# Substitutions in a nanobody against an AraC family transcriptional regulator

The target, an AraC family transcriptional regulator: MRSEAFIHDLLDWIDNHIEGRLDLNTVSERAGYSKWHLQRMFKEHTGLPLGEYIRAEKLKKSADRLTNSDEPILNVAISLGFDSQQSFNRSFKRQFGQAPGAWRRTSSHAQSVESMHR

The starting nanobody, numbered sequentially: EVQLVESGGGLVQPGGSLTLSCAASGFTVSLVGMAWYRQAPGKKRELVAGININGRTNYADSVKGRFTISRDNAKNSVYLQMNSLRAEDTAVYYCAADVYSVGGGGGYPRYWGQGTLVTVSS

A model of the two together, with the target as the first chain:
């Protein structure tokens, strides 16, 4: 299906540009669809709203940065577009089950198993 | 609405084989990371096998060489072929859809099936 292939390519593109100025507007401009049309098509194929997907991918990148650097948590949050460290901490804990500070402490001591997720 | 429905569980003798199926609706399986997890009584739910949107697979060390994850995009389904089964493979097996991909065990599947019981016993 043509829309399936388009969404697959979009997912790859998002993954490669997640640390830039990536938001719904940026993705919509790249894709050439209205925000409304893109969100509907994306949710139909992935089961998730596009905005939620982008936020989740940003949080994934933040977890990697927290594990692999001493970068201040506030700097990580701001670089990924969060309004505050409090908002970032809440979203992070919702996704990963623990706050960013706790994550950094535990991930620096734990051996990661290769992820099976995209 | 997203749904995952597992089937194919049952009782099997050690050394036997079994194929688990997971029928997905509400999304396209080729565009979402898919996985099988299992939970034995008294143990934490653990990853068994996964397949990402690019077709790359990953397996728990305890099942490598014995289990194979695959998907059939036409049927919007994911499978787990289990060979050379052992008593320690006895568990409830869950199909999971994981739209959040995180290396090193940081990611959690968003959607879960109800599970199918596999019992490996003489």
């Amino acid at each position: 299906m043509r829309s399936e292939a388009f969404i697959h390519d979009l997912l790859d593109w998002i993954d490669n540009h997640i640390e830039g100025r990536l938001d719904l507007n940026t993705v919509s401009e790249r894709a050439g669809y209205s925000k409304w049309h893109l969100q509907r098509m994306f949710k139909e194929h992935t089961g998730l709203p596009l905005g939620e997907y982008i936020r989740a991918e940003k949080l994934k990148k933040s977890a990697d940065r927290l594990t692999n650097s001493d970068e201040p948590i506030l700097n990580v949050a701001i670089s990924l577009g969060f309004d505050s460290q409090q908002s970032f901490n809440r979203s992070f804990k919702r996704q990963f089950g623990q706050a960013p500070g706790a994550w950094r402490r535990t991930s620096s001591h734990a051996q990661s198993v290769e992820s099976m997720h995209r | 609405e997203v749904q995952l429905v597992e089937s194919g569980g049952g009782l099997v003798q050690p050394g036997g084989s079994l194929t688990l199926s997971c029928a997905a609706s509400g999304f396209t399986v080729s565009l979402v990371g898919m996985a099988w997890y299992r939970q034995a009584p008294g143990k934490k739910r653990e990853l068994v096998a996964g397949i990402n949107i690019n077709g790359r697979t990953n397996y728990a060390d305890s099942v490598k060489g014995r289990f194979t994850i695959s998907r059939d995009n036409a049927k919007n389904s994911v499978y787990l072929q289990m060979n050379s089964l052992r008593a320690e493979d006895t568990a409830v097996y869950y199909c999971a859809a994981d739209v959040y991909s995180v290396g090193g065990g940081g990611g959690y599947p968003r959607y879960w099936g109800q599970g199918t019981l596999v019992t490996v016993s003489s």

Every structure and every gain or loss described here was computed, not measured.

## S101W and G107F

With S101W and G107F applied, binding was predicted to weaken. In the binder's CDR3 loop, S101 had only grazed target K60 and S115, and G107 had no steady partner. Two bulky rings may have been hard to accommodate, but the variant could not be placed reliably.

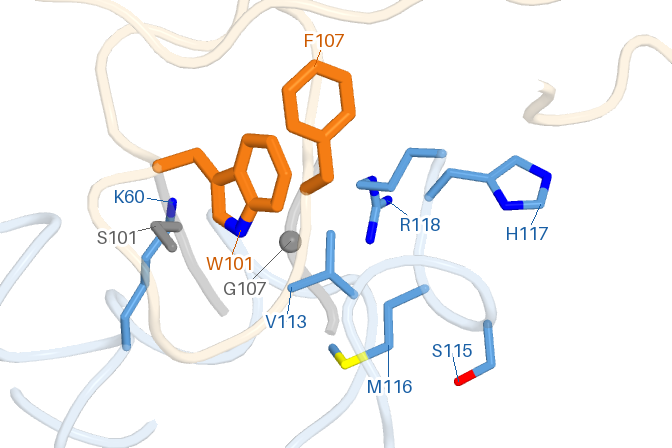
S101W and G107F near target K60 and S115, with old side chains gray, new ones orange and target residues blue. Only one of the repeated predictions is pictured each time, with dashes for its possible hydrogen bonds; the discussion ignores those that don't recur across predictions.

## T28H and I53Q

Once T28H and I53Q were made, the modelled grip loosened. Binder T28 had hydrogen-bonded to target H45, while I53 lay against target H8, L11 and R118. No dependable structure emerged, though polar glutamine plausibly suited that leucine less well.

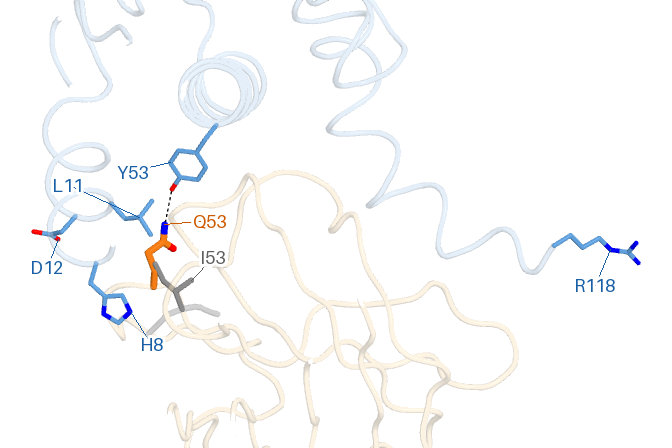
I53Q beside target H8, L11 and R118.

## L31I and S101P

Following L31I and S101P, predicted affinity fell. Binder L31 had nestled among target E4, I7, H8, L11 and H45. Isoleucine's different branching or proline's rigidity could have hurt, but the new contacts were uncertain.

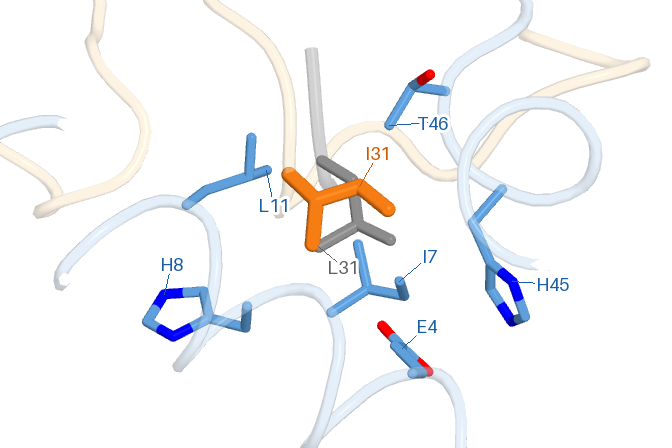
L31I among target I7, H8, L11 and H45.

## S101I and G106A

When S101I and G106A were applied, binding was expected to weaken. Both positions had been marginal, with binder G106 just brushing target W103. Those contacts did not explain the loss, and the variant had no clear placement.

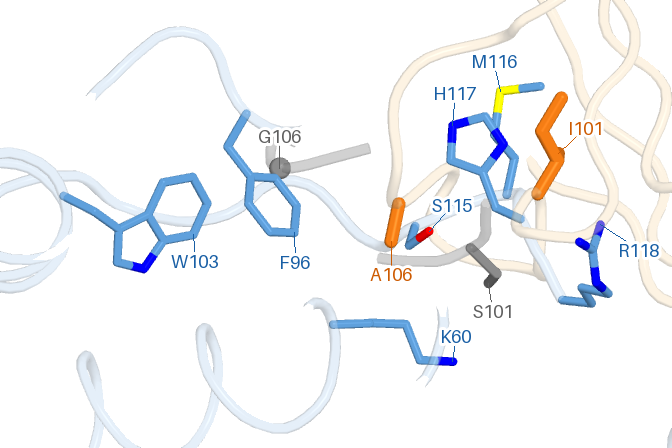
S101I and G106A, overlaid on the earlier pose, near target K60 and W103.

## N52F, N58I and R110Q

With N52F, N58I and R110Q in place, the computed hold was looser. Binder N52 had been peripheral, but N58 had hydrogen-bonded to the target backbone at E114 and S115, and R110 had formed a salt bridge with target E52. Losing those polar groups may have mattered, although the new arrangement was unresolved.

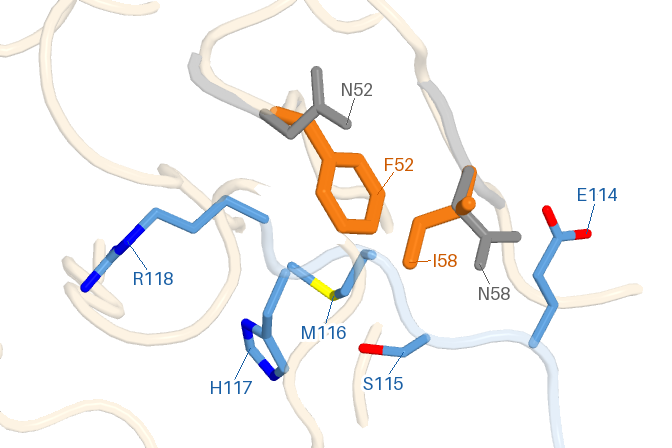
N52F and N58I, overlaid on the earlier pose, near target E114 through R118.

## F27L and N54P

After F27L and N54P, the target was predicted to be bound less well. Binder F27 had rested on target T46, and N54 had hydrogen-bonded to target H8. Proline's side chain cannot make that bond, but no trustworthy structure showed the cause.

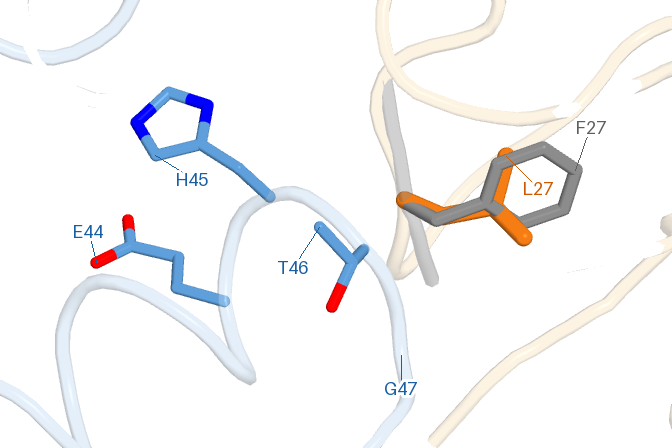
F27L beside target H45 and T46.

## S30D and S101G

Applying S30D and S101G weakened modelled binding. Binder S30 had hydrogen-bonded to target E4, so aspartate may have brought like charges together. The variant's position was uncertain, and the starting design remained the current lead.

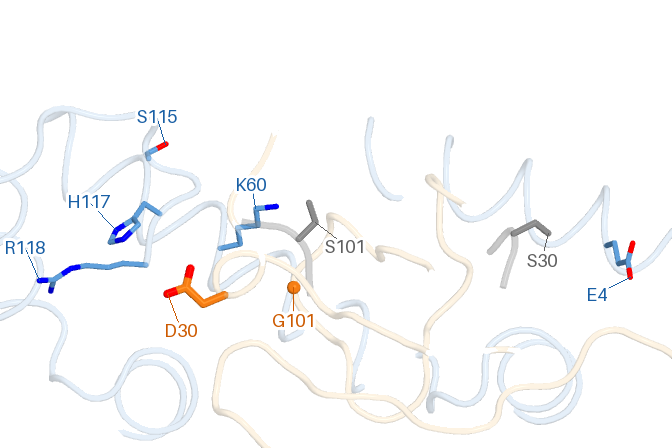
S30D and S101G with target E4, K60 and S115.

## N58I, Y108F and Y111S

Once N58I, Y108F and Y111S were made, the binder was predicted to grip more tightly. I58 gave up hydrogen bonds but lay against target S115 and M116. F108 kept target F96 and added Q95, while S111 lost tyrosine's bond to the backbone of target G47. Better nonpolar packing may have outweighed the lost bonds, and this variant became the current lead.

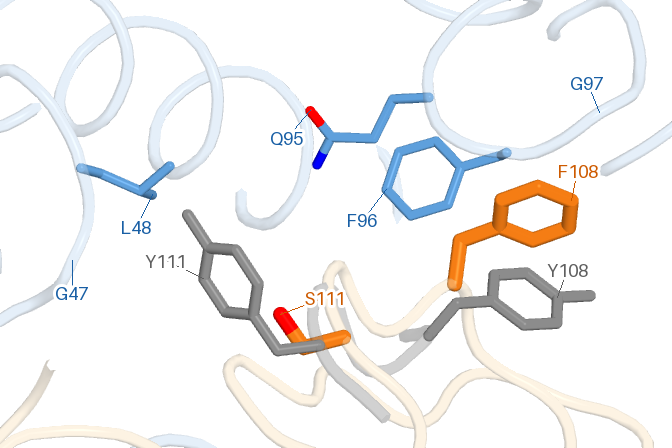
Y108F and Y111S with target G47, Q95 and F96.

## S30H, D98Q and S101I

Following S30H, D98Q and S101I, computed binding was far worse than the current lead's. Binder S30 had bonded to target E4, D98 had skimmed target L48, and S101 had leaned on target M116. Without a reliable structure, the cause stayed open.

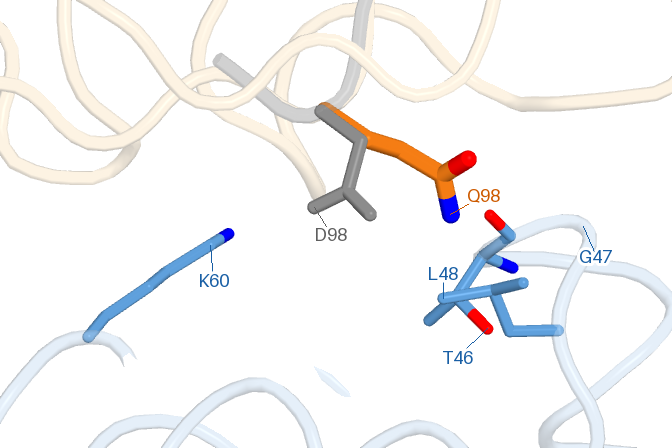
D98Q, overlaid on the earlier pose, near target L48 and K60.

## F108I and R110Y

When F108I and R110Y were applied, binding was expected to strengthen. I108 reached target A56 and K60 as well as Q95 and F96. Y110 stayed against target L48, trading the salt bridge with E52 for a hydrogen bond to the T46 backbone.

The binder shifted, bringing its V99 onto target Y53 and E57 while losing some contacts with target E4, H8 and L11. The gain may have reflected this reseating, and both substitutions were carried forward.

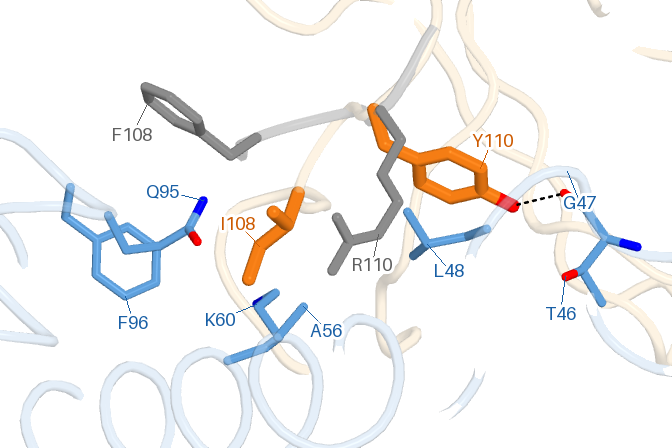
F108I and R110Y near target T46, L48 and F96, with the old binder overlaid on the new pose.

## G104Q and G105Y

With G104Q and G105Y made, the modelled grip tightened. Both glycines had hardly reached the target. Now the Q104 backbone hydrogen-bonded to target K60, and Y105 lay against target K60 and D64, plausibly because a flat ring suits lysine's long hydrocarbon stem.

The binder moved again. Its D98 formed a salt bridge with target K60 and its Y100 met target L11, although I108 lost packing. This variant became the current lead.

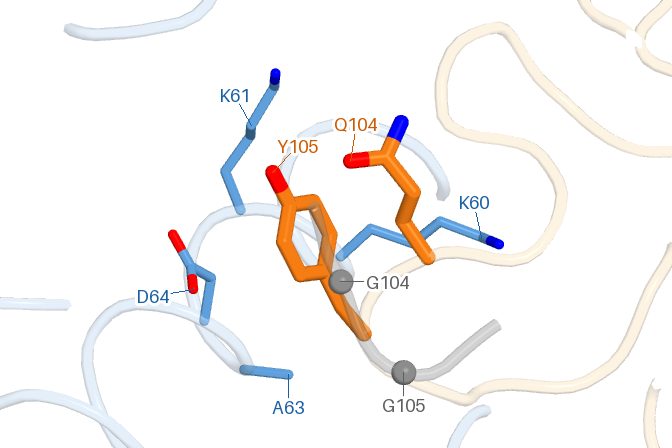
G104Q and G105Y beside target K60 and D64.

## G106M and G107Y

Following G106M and G107Y, predicted affinity dropped sharply. M106 reached target F96 and W103 but lost glycine's backbone bond to target K60, and Y107 merely grazed target V113. Hydrogen bonds from binder T28 to target H45 and binder Y100 to target E57 also disappeared. The loop may have needed glycine's flexibility here.

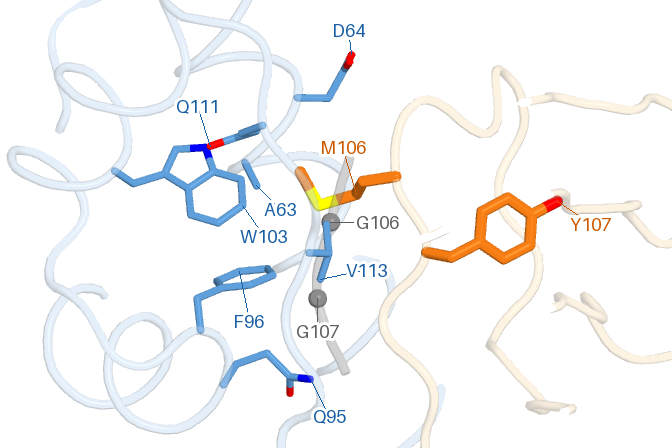
G106M and G107Y near target F96, W103 and V113.

## Y110Q and S111Y

When Y110Q and S111Y were applied, computed binding weakened greatly. Y111 regained its bond to the backbone of target G47, but Q110 let go of target T46 and L48. The binder shifted and lost its salt bridge to target K60, so the restored bond apparently could not compensate.

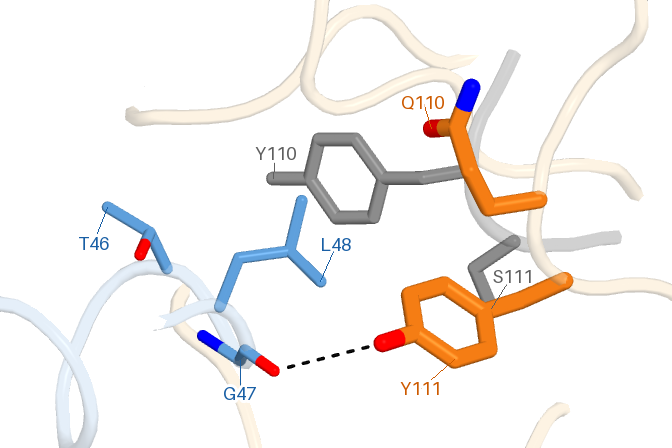
Y110Q and S111Y beside target T46, G47 and L48.

## Y105F and Y110F

Once Y105F and Y110F were made, the predicted grip was far looser. Each substitution removed only a hydroxyl. F110 kept target L48 but lost the bond to T46, while F105 left target K60 and D64 for W103. Binder Q104 also lost its bond to target K60. At least one hydroxyl therefore seemed important.

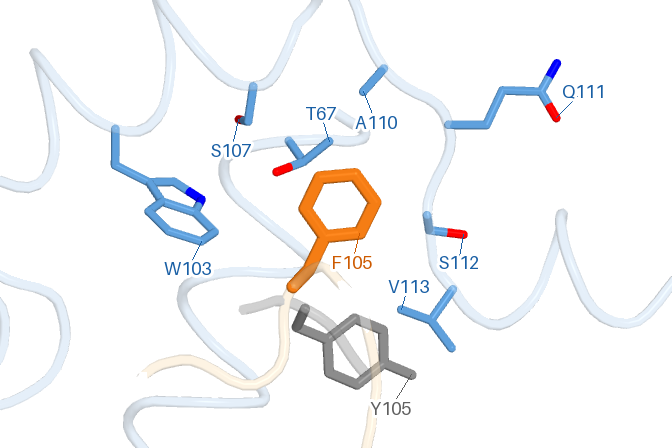
Y105F near target T67 and W103.

## L31E and Y110W

After L31E and Y110W, the target was expected to be bound far less well. The variant could not be placed with confidence. Glutamate probably suited the nonpolar target residues I7 and L11 poorly, and tryptophan lacked the hydroxyl that had bonded to target T46.

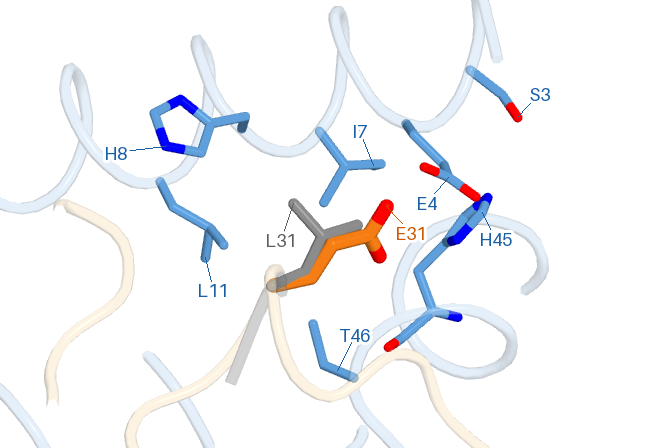
L31E, overlaid on the earlier pose, among target E4, I7 and L11.

## I108Y and Y110R

Applying I108Y and Y110R greatly weakened modelled binding. Y108 lay along target Q95 to G97 and bonded to the F96 backbone, but isoleucine's backbone bonds to target Q95 were gone. R110 recovered the salt bridge with target E52 at the expense of the T46 bond. The binder shifted, pulling V99 off target Y53 and A56, which may have added to the cost.

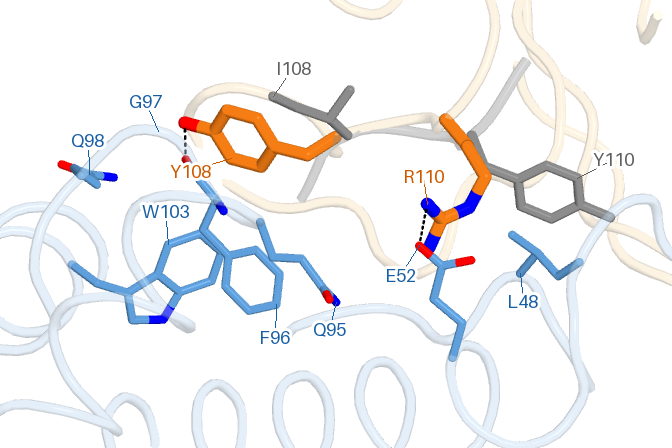
I108Y and Y110R with target L48, E52, Q95 and F96.

## G26L and Y110I

With G26L and Y110I in place, the computed hold was far looser than the current lead's. Binder G26 had only brushed target E44 and G47, and isoleucine could not supply tyrosine's hydrogen bond to target T46. No reliable structure separated the two effects.

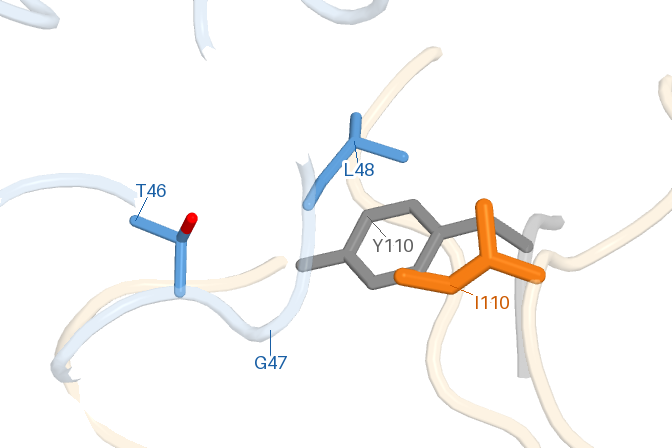
Y110I beside target T46, G47 and L48.

## The final design

The best design carried N58I, G104Q, G105Y, Y108I, R110Y and Y111S, and was predicted to bind far better than the start, with a confidently modelled interface.

Its sequence: EVQLVESGGGLVQPGGSLTLSCAASGFTVSLVGMAWYRQAPGKKRELVAGININGRTIYADSVKGRFTISRDNAKNSVYLQMNSLRAEDTAVYYCAADVYSVGQYGGIPYSWGQGTLVTVSS

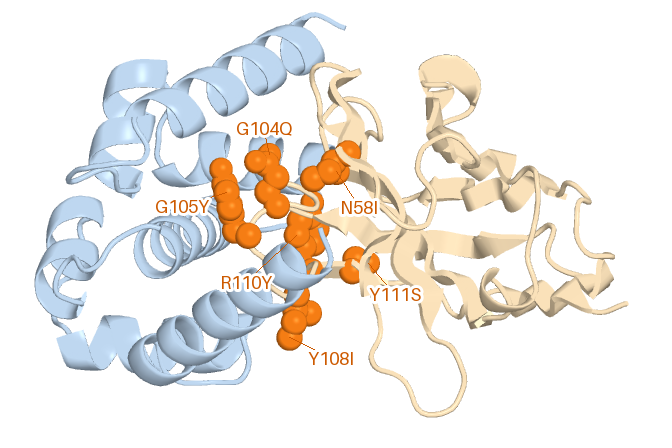
The final complex, with the target pale blue, the binder pale orange and changed side chains as orange spheres.

## What this target wants from a binder

The predictions favored a CDR3 gathered around target K60, with an acid at binder position 98, tyrosine at 105, and backbone hydrogen bonds from S101, Q104 and G106. Nonpolar V99 sat against target Y53 and A56, Y100 reached target L11 and D12, and the I108 backbone paired with target Q95. At binder position 110 they favored tyrosine, which both covered target L48 and bonded to the T46 backbone.

Elsewhere, binder L31 and I53 supplied nonpolar packing around target H8 and L11, with hydrogen bonds from binder T28 and N54 alongside.

Variants fared worse when they replaced binder L31, S101 or Y110, or enlarged G106 or G107. Because substitutions always came in groups, these are changes the predictions suggest avoiding, with no single one shown to be responsible.